# Designing a minibinder for a Terrabacteria group glyoxalase

Target glyoxalase sequence: MFNQVEQVEIMLYVNDPEKCAKFWSEEVGFIVKEEGKGPEESKNYLLAASKNAESSLHLFDREVIAKYSPELDLATPSLLFSCDDVKKARQKLLDKGVTVGEVVDMGSAETCNFADPEGHYFAFKSMKK

Starting binder sequence: GSPEIYLIRNGDRIRLEIYDSNGNLVLEAEHDASKFPGTVTFNIRVNGQNFTIGASARDSRVVVARAPDGADPDLVRVRVVRDS

Co-folded model of the target and the binder:
Amino acid sequence: MFNQVEQVEIMLYVNDPEKCAKFWSEEVGFIVKEEGKGPEESKNYLLAASKNAESSLHLFDREVIAKYSPELDLATPSLLFSCDDVKKARQKLLDKGVTVGEVVDMGSAETCNFADPEGHYFAFKSMKK
Amino acid sequence: GSPEIYLIRNGDRIRLEIYDSNGNLVLEAEHDASKFPGTVTFNIRVNGQNFTIGASARDSRVVVARAPDGADPDLVRVRVVRDS
């Protein structure tokens, strides 16, 4: 019997986990699936695009993780999220005052960059109809 | 089907691709190893098990996914793409 992937979490290390979690939930529209605590009562947050999503973001306190796991590379990766309509996603982010870039036409797809409260950039991507 | 996780190295490009159980690509992460000296890592957790994925900036052919004891090594599918 072979094991299957059921859930995958991408670890993100941020200066203010609560503020970033609110950004992802209230501004971007993700759902907070779990709230947890780690060393020094630091908070962490598990977020996903929907309650049934099999991939999620797990936000940890950067300073605490650096202290307790100094061997880890805590750099924020450039994440690209697939969505149905990047133009609609961009407009919703704009309406909430989020820093966003222009829609970039990649031929068969379109993308749009956006920034979190700490100045880290991410993107949405949608396939053209 | 089930979700799939691919770690793909093509020269200086290191890419993580996550597909949902329907086979749709839902999340991508990319890193340009040429811009960072030393080892580059992604930290992910699969089925509650931590994986540290390291790639050498000095040798574009080196990609290592390290999992804890007892983890299924096939949970993250590693592929190195090269001409030689």

All structures and binding changes here are computer predictions, not lab measurements.

## The loops and strands along the target's N-terminal stretch

What does S21G/L75Y do in the binder's loops?

Result: Predicted affinity decreases sharply. In the starting design, Ser21 hydrogen-bonds to the target's Glu54, and Leu75 rests against its Asn3, Gln4 and Val5. Glycine has no hydroxyl and tyrosine needs more room, but the variant has no reliable pose to show which matters.

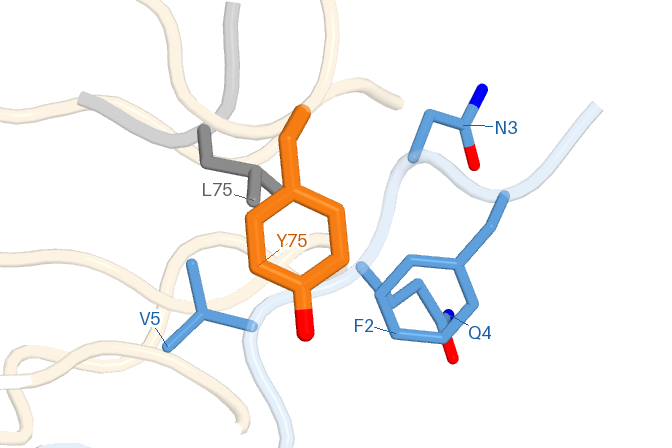
L75Y beside target Phe2 to Val5, with the old side chain gray, the new one orange and target residues blue. Each close-up shows one of several predicted models, with close polar atoms joined by dashes; the text counts only contacts that most of the models share.

How does P3I/I44L compare with the start?

Result: The predicted effect is strongly negative. Binder residue 3 keeps target Val5 but loses Glu54, while residue 44 still meets target Ile10. The pose shifts, separating binder Ile5 from target Val5 and Val8 and bringing binder Asp20 near the like-charged target Glu54.

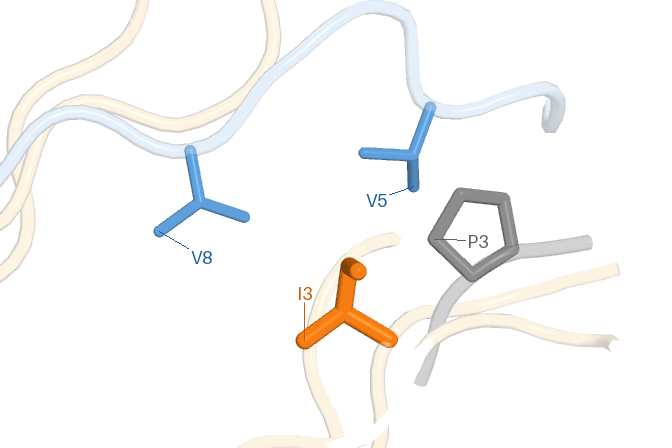
P3I near target Val5 and Val8, with the old binder overlaid on the new pose.

What about I5Y/E30A?

Result: Computed binding goes down steeply, leaving no dependable pose. Binder Ile5 sits against target Val5 and Val8, whereas Glu30 only grazes target Ser78. A tyrosine ring may crowd those valines, though the mutations are not tested separately.

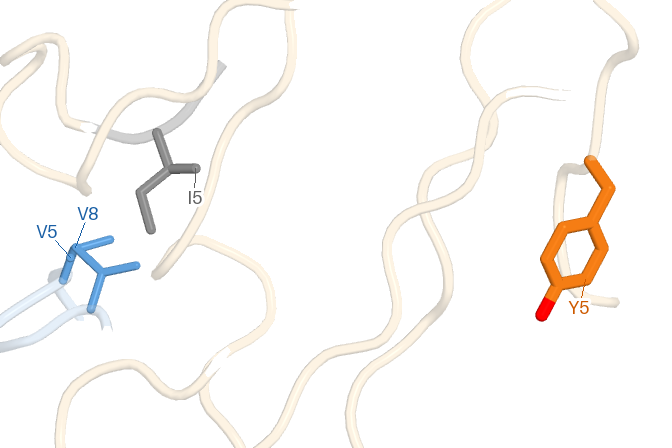
I5Y overlaid on the earlier pose, beside target Val5 and Val8.

What follows from D20A/E30D/V46G/L75S?

Result: The set is predicted to diminish binding greatly. Binder Asp20 and Glu30 hardly reach the target, but Val46 and Leu75 both lean on its Val5. Losing that hydrophobic cover could explain why no convincing complex emerges.

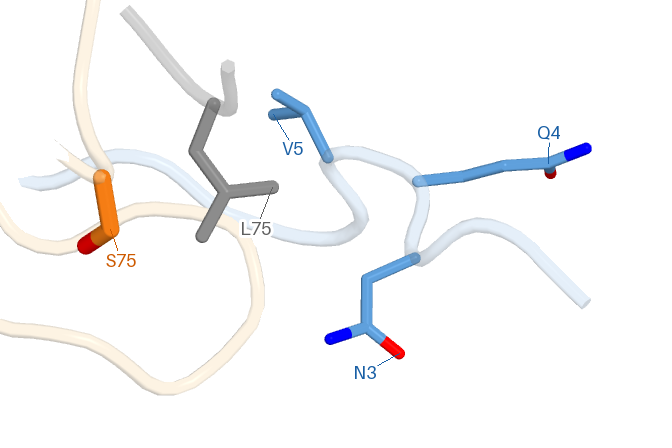
L75S overlaid on the earlier pose, beside target Asn3, Gln4 and Val5.

## The paired strands and neighboring loops

How does L27F/A29P/I44V/L75Y fare?

Result: Predicted affinity decreases greatly, and the binder's placement becomes uncertain. Leu27 and Ile44 both contact target Ile10, so resizing them may spoil a shared fit. Proline, a poor strand former, enters near target Pro77 to Leu79, and tyrosine again replaces the leucine beside target Val5.

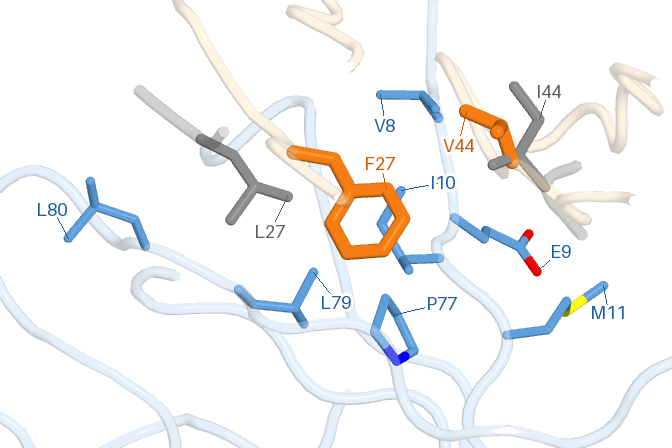
L27F/I44V overlaid on the earlier pose, with target residues including Ile10 and Leu79.

What happens with N10D/E28L?

Result: Computed binding goes up, and this becomes the working design. Binder residue 28 gives up a salt bridge to target Lys125 and packing against Leu80, but keeps its backbone bond to that leucine. Nearby, binder Glu30 gains a backbone pairing with target Ser78, Ala29 meets target Pro77, and Leu27 trades target Ile10 for Leu79. Longer strand pairing may explain the gain. Binder residue 10 has no stable target contact, though an indirect contribution is possible.

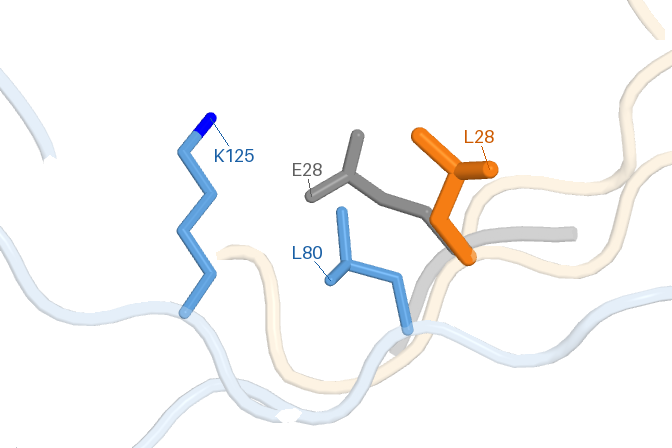
E28L with target Leu80 and Lys125.

What does L27I/E30S/N47Y/D72Q do to this new background?

Result: The predicted effect is heavily negative. Binder Asn47 hydrogen-bonds to the target backbone at Gln4, Glu6 and Gln7. Tyrosine keeps the main-chain pairing but loses these side-chain bonds, a plausible cost. Binder residue 72 also leaves target Asn3, Ser30 retains only its backbone pairing with target Ser78, and residue 27 switches from target Leu79 to Ile10.

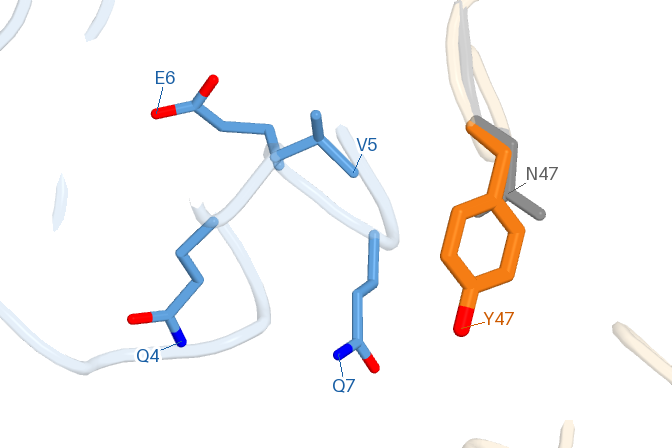
N47Y beside target Gln4 to Gln7.

And L28M/E30N/N43S/L75I?

Result: Predicted affinity decreases. Binder Met28 adds packing against target Leu80, but the short Ser43 loses asparagine's bond to the backbone of target Asp73. Asn30 keeps only its backbone pairing with target Ser78, and Ile75 drops target Asn3 and Gln4. Together, these losses may outweigh the added packing.

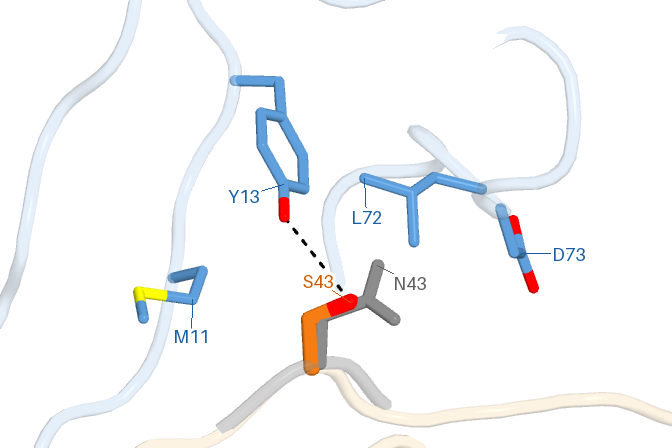
N43S among target Met11, Tyr13, Leu72 and Asp73.

Where does S2V/S21K/L27A/L75M lead?

Result: Computed binding goes far down, with no trustworthy pose. Alanine removes most of the side chain lying against target Leu79 and Phe81, and lysine replaces the serine bonded to target Glu54. The other mutations alter residues beside target Gln4, so the cause stays unresolved.

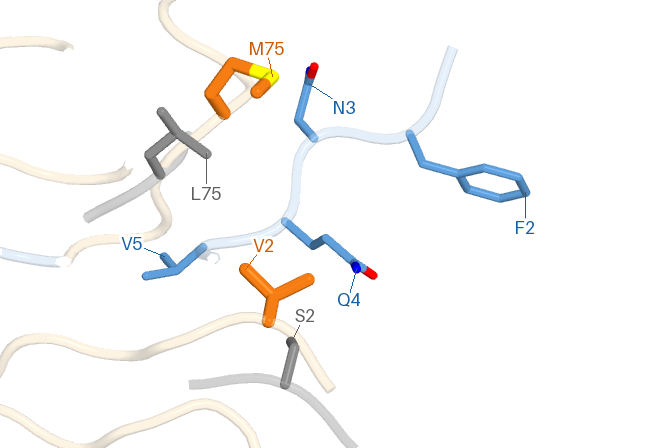
L75M/S2V overlaid on the earlier pose, beside target Phe2 to Val5.

What is the effect of I44L/G70E?

Result: The pair is predicted to diminish binding sharply. Binder Leu44 still touches target Ile10, and residue 70 has no lasting contact either way. However, binder Glu30 loses its pairing with target Ser78, and Ala29 leaves target Pro77. Both I44L variants so far fare badly, suggesting that this strand prefers isoleucine's shape.

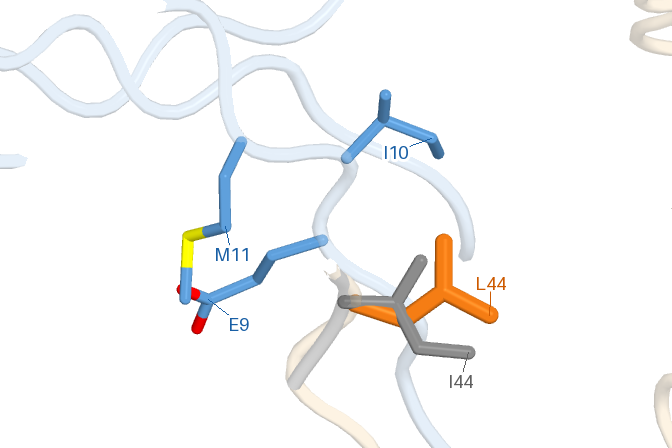
I44L beside target Glu9, Ile10 and Met11.

How about L27V/S34P/N43Q/I44F?

Result: Predicted affinity decreases steeply, and no clear binding mode remains. Glutamine may overshoot binder Asn43's hydrogen bonds to target Tyr13 and Asp73, while phenylalanine may crowd target Ile10. Valine offers less reach toward target Leu79 and Phe81; binder Ser34 has no regular contact to lose.

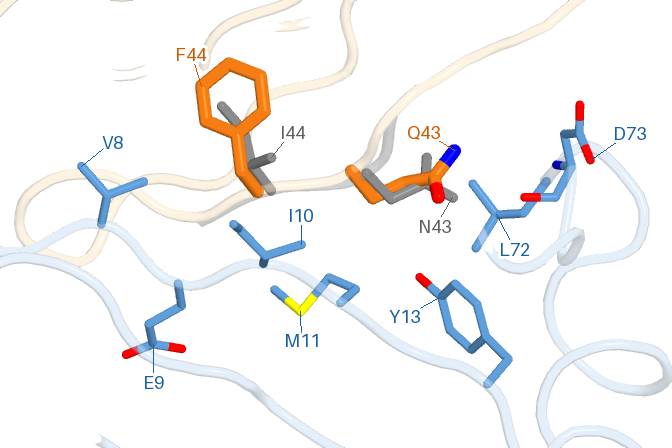
N43Q/I44F with target residues including Ile10, Met11, Tyr13 and Asp73.

## The binder's N-terminus and the strand edges

What does I5L/G70E change?

Result: Computed binding is essentially unchanged, so the working design stays. Binder residue 5 exchanges target Val5 and Val8 for Phe2, which binder Val46 and Phe51 also pick up. This may offset losses elsewhere, including binder Leu75's contact with target Val5. Binder Glu70 stays unengaged.

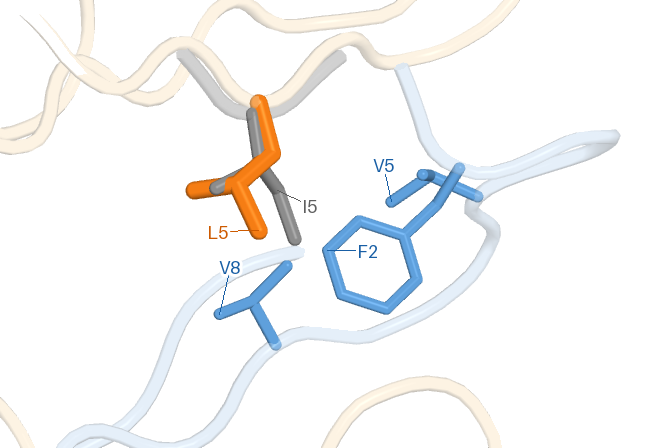
I5L with target Phe2, Val5 and Val8.

What comes of L16I/S21G/E30K/N43H?

Result: The predicted effect is severely negative, with no credible pose. Binder Leu16 only brushes target Ile10, but Ser21, Glu30 and Asn43 all hydrogen-bond to the target. Histidine may fail to reproduce asparagine's bonds to target Tyr13 and Asp73, and glycine again removes the hydroxyl facing target Glu54.

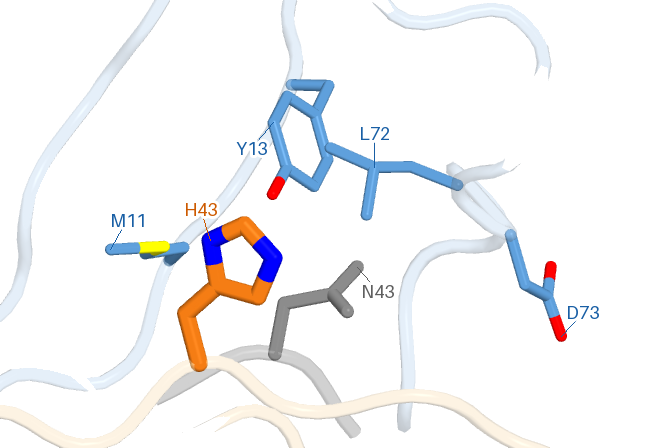
N43H overlaid on the earlier pose, near target Met11, Tyr13 and Asp73.

How does P3I/F36R/S60N/G70E perform?

Result: Predicted affinity increases, and all four mutations join the working design. Unlike proline, binder Ile3 has a backbone NH. It now pairs with target Val5 and extends its packing across target Glu6, Gln7 and Val8. Binder Arg36 forms a salt bridge with target Asp73, where phenylalanine had no steady contact, while residues 60 and 70 remain uninvolved. Either new interaction may help, but P3I fared badly alongside I44L, so context appears to matter.

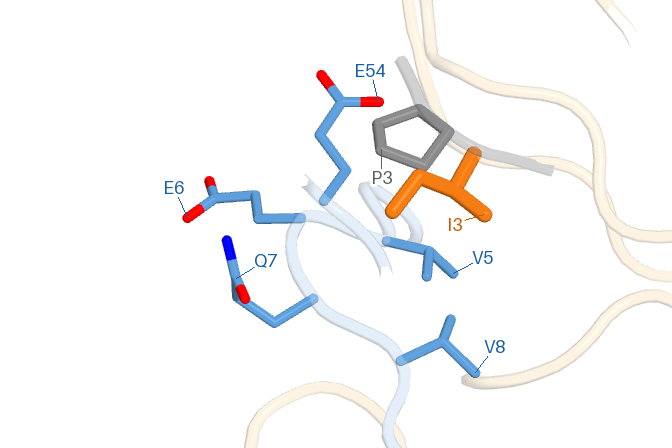
P3I with target Val5 to Val8 and Glu54.

What happens with G1T/I18Y/H31Y/V46K?

Result: Computed binding goes down dramatically, and the binder cannot be reliably placed. Lysine puts a charge where valine meets target Val5. Tyrosines enlarge the residues facing target Ile10 and target Ala75 and Pro77, and threonine replaces a glycine whose backbone bonds to target Gln4. Buried charge and crowding are both plausible causes.

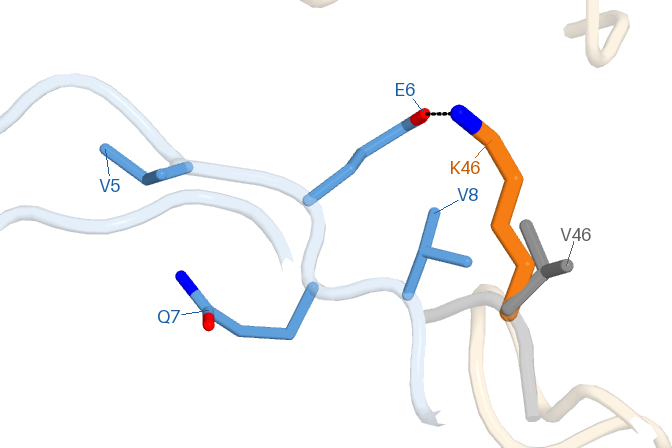
V46K beside target Val5 to Val8.

What does I5L/V26A do?

Result: The pair is predicted to boost binding, and both mutations are kept. Binder residue 5 still contacts target Val8, and residue 26 keeps its backbone bond to target Ser82. These unchanged contacts do not explain the gain.

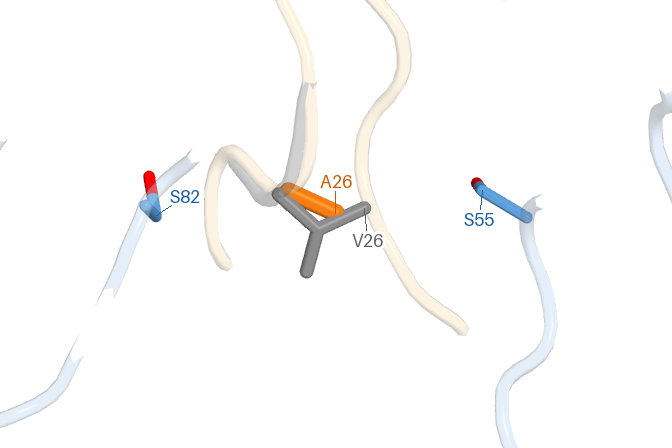
V26A near target Ser55 and Ser82.

## The whole interface

The best design carries P3I/I5L/N10D/V26A/E28L/F36R/S60N/G70E, and its predicted binding is far better than the starting binder's.

Final sequence: GSIELYLIRDGDRIRLEIYDSNGNLALLAEHDASKRPGTVTFNIRVNGQNFTIGASARDNRVVVARAPDEADPDLVRVRVVRDS

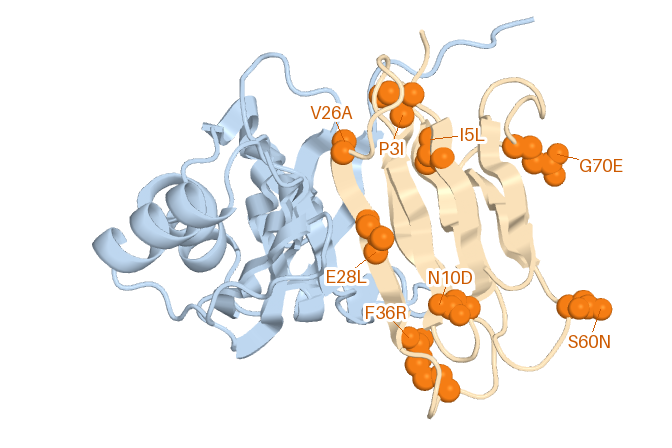
The final complex, with the target pale blue, the binder pale orange and mutated side chains as orange spheres.

The predictions favor backbone pairing along two target edges: binder residues 26, 28 and 30 with target Ser82, Leu80 and Ser78, and binder residues 43, 45 and 47 with target Met11, Glu9 and Gln7.

They also favor aliphatic packing. Binder Ile18, Leu27 and Ile44 surround target Ile10, while Ile3, Leu5 and Val46 cover target Val5 and Val8. Compact polar residues supply hydrogen bonds: Ser21 to target Glu54, Asn43 to target Tyr13 and Asp73, and Asn47 to the target's N-terminal backbone. Binder Arg36 may add a useful charge opposite target Asp73.

The predictions disfavor aromatic replacements at those aliphatic positions, leucine at binder position 44, glycine or lysine at 46, and replacing Ser21, Asn43 or Asn47. Because every variant combines mutations, each of these preferences remains an inference.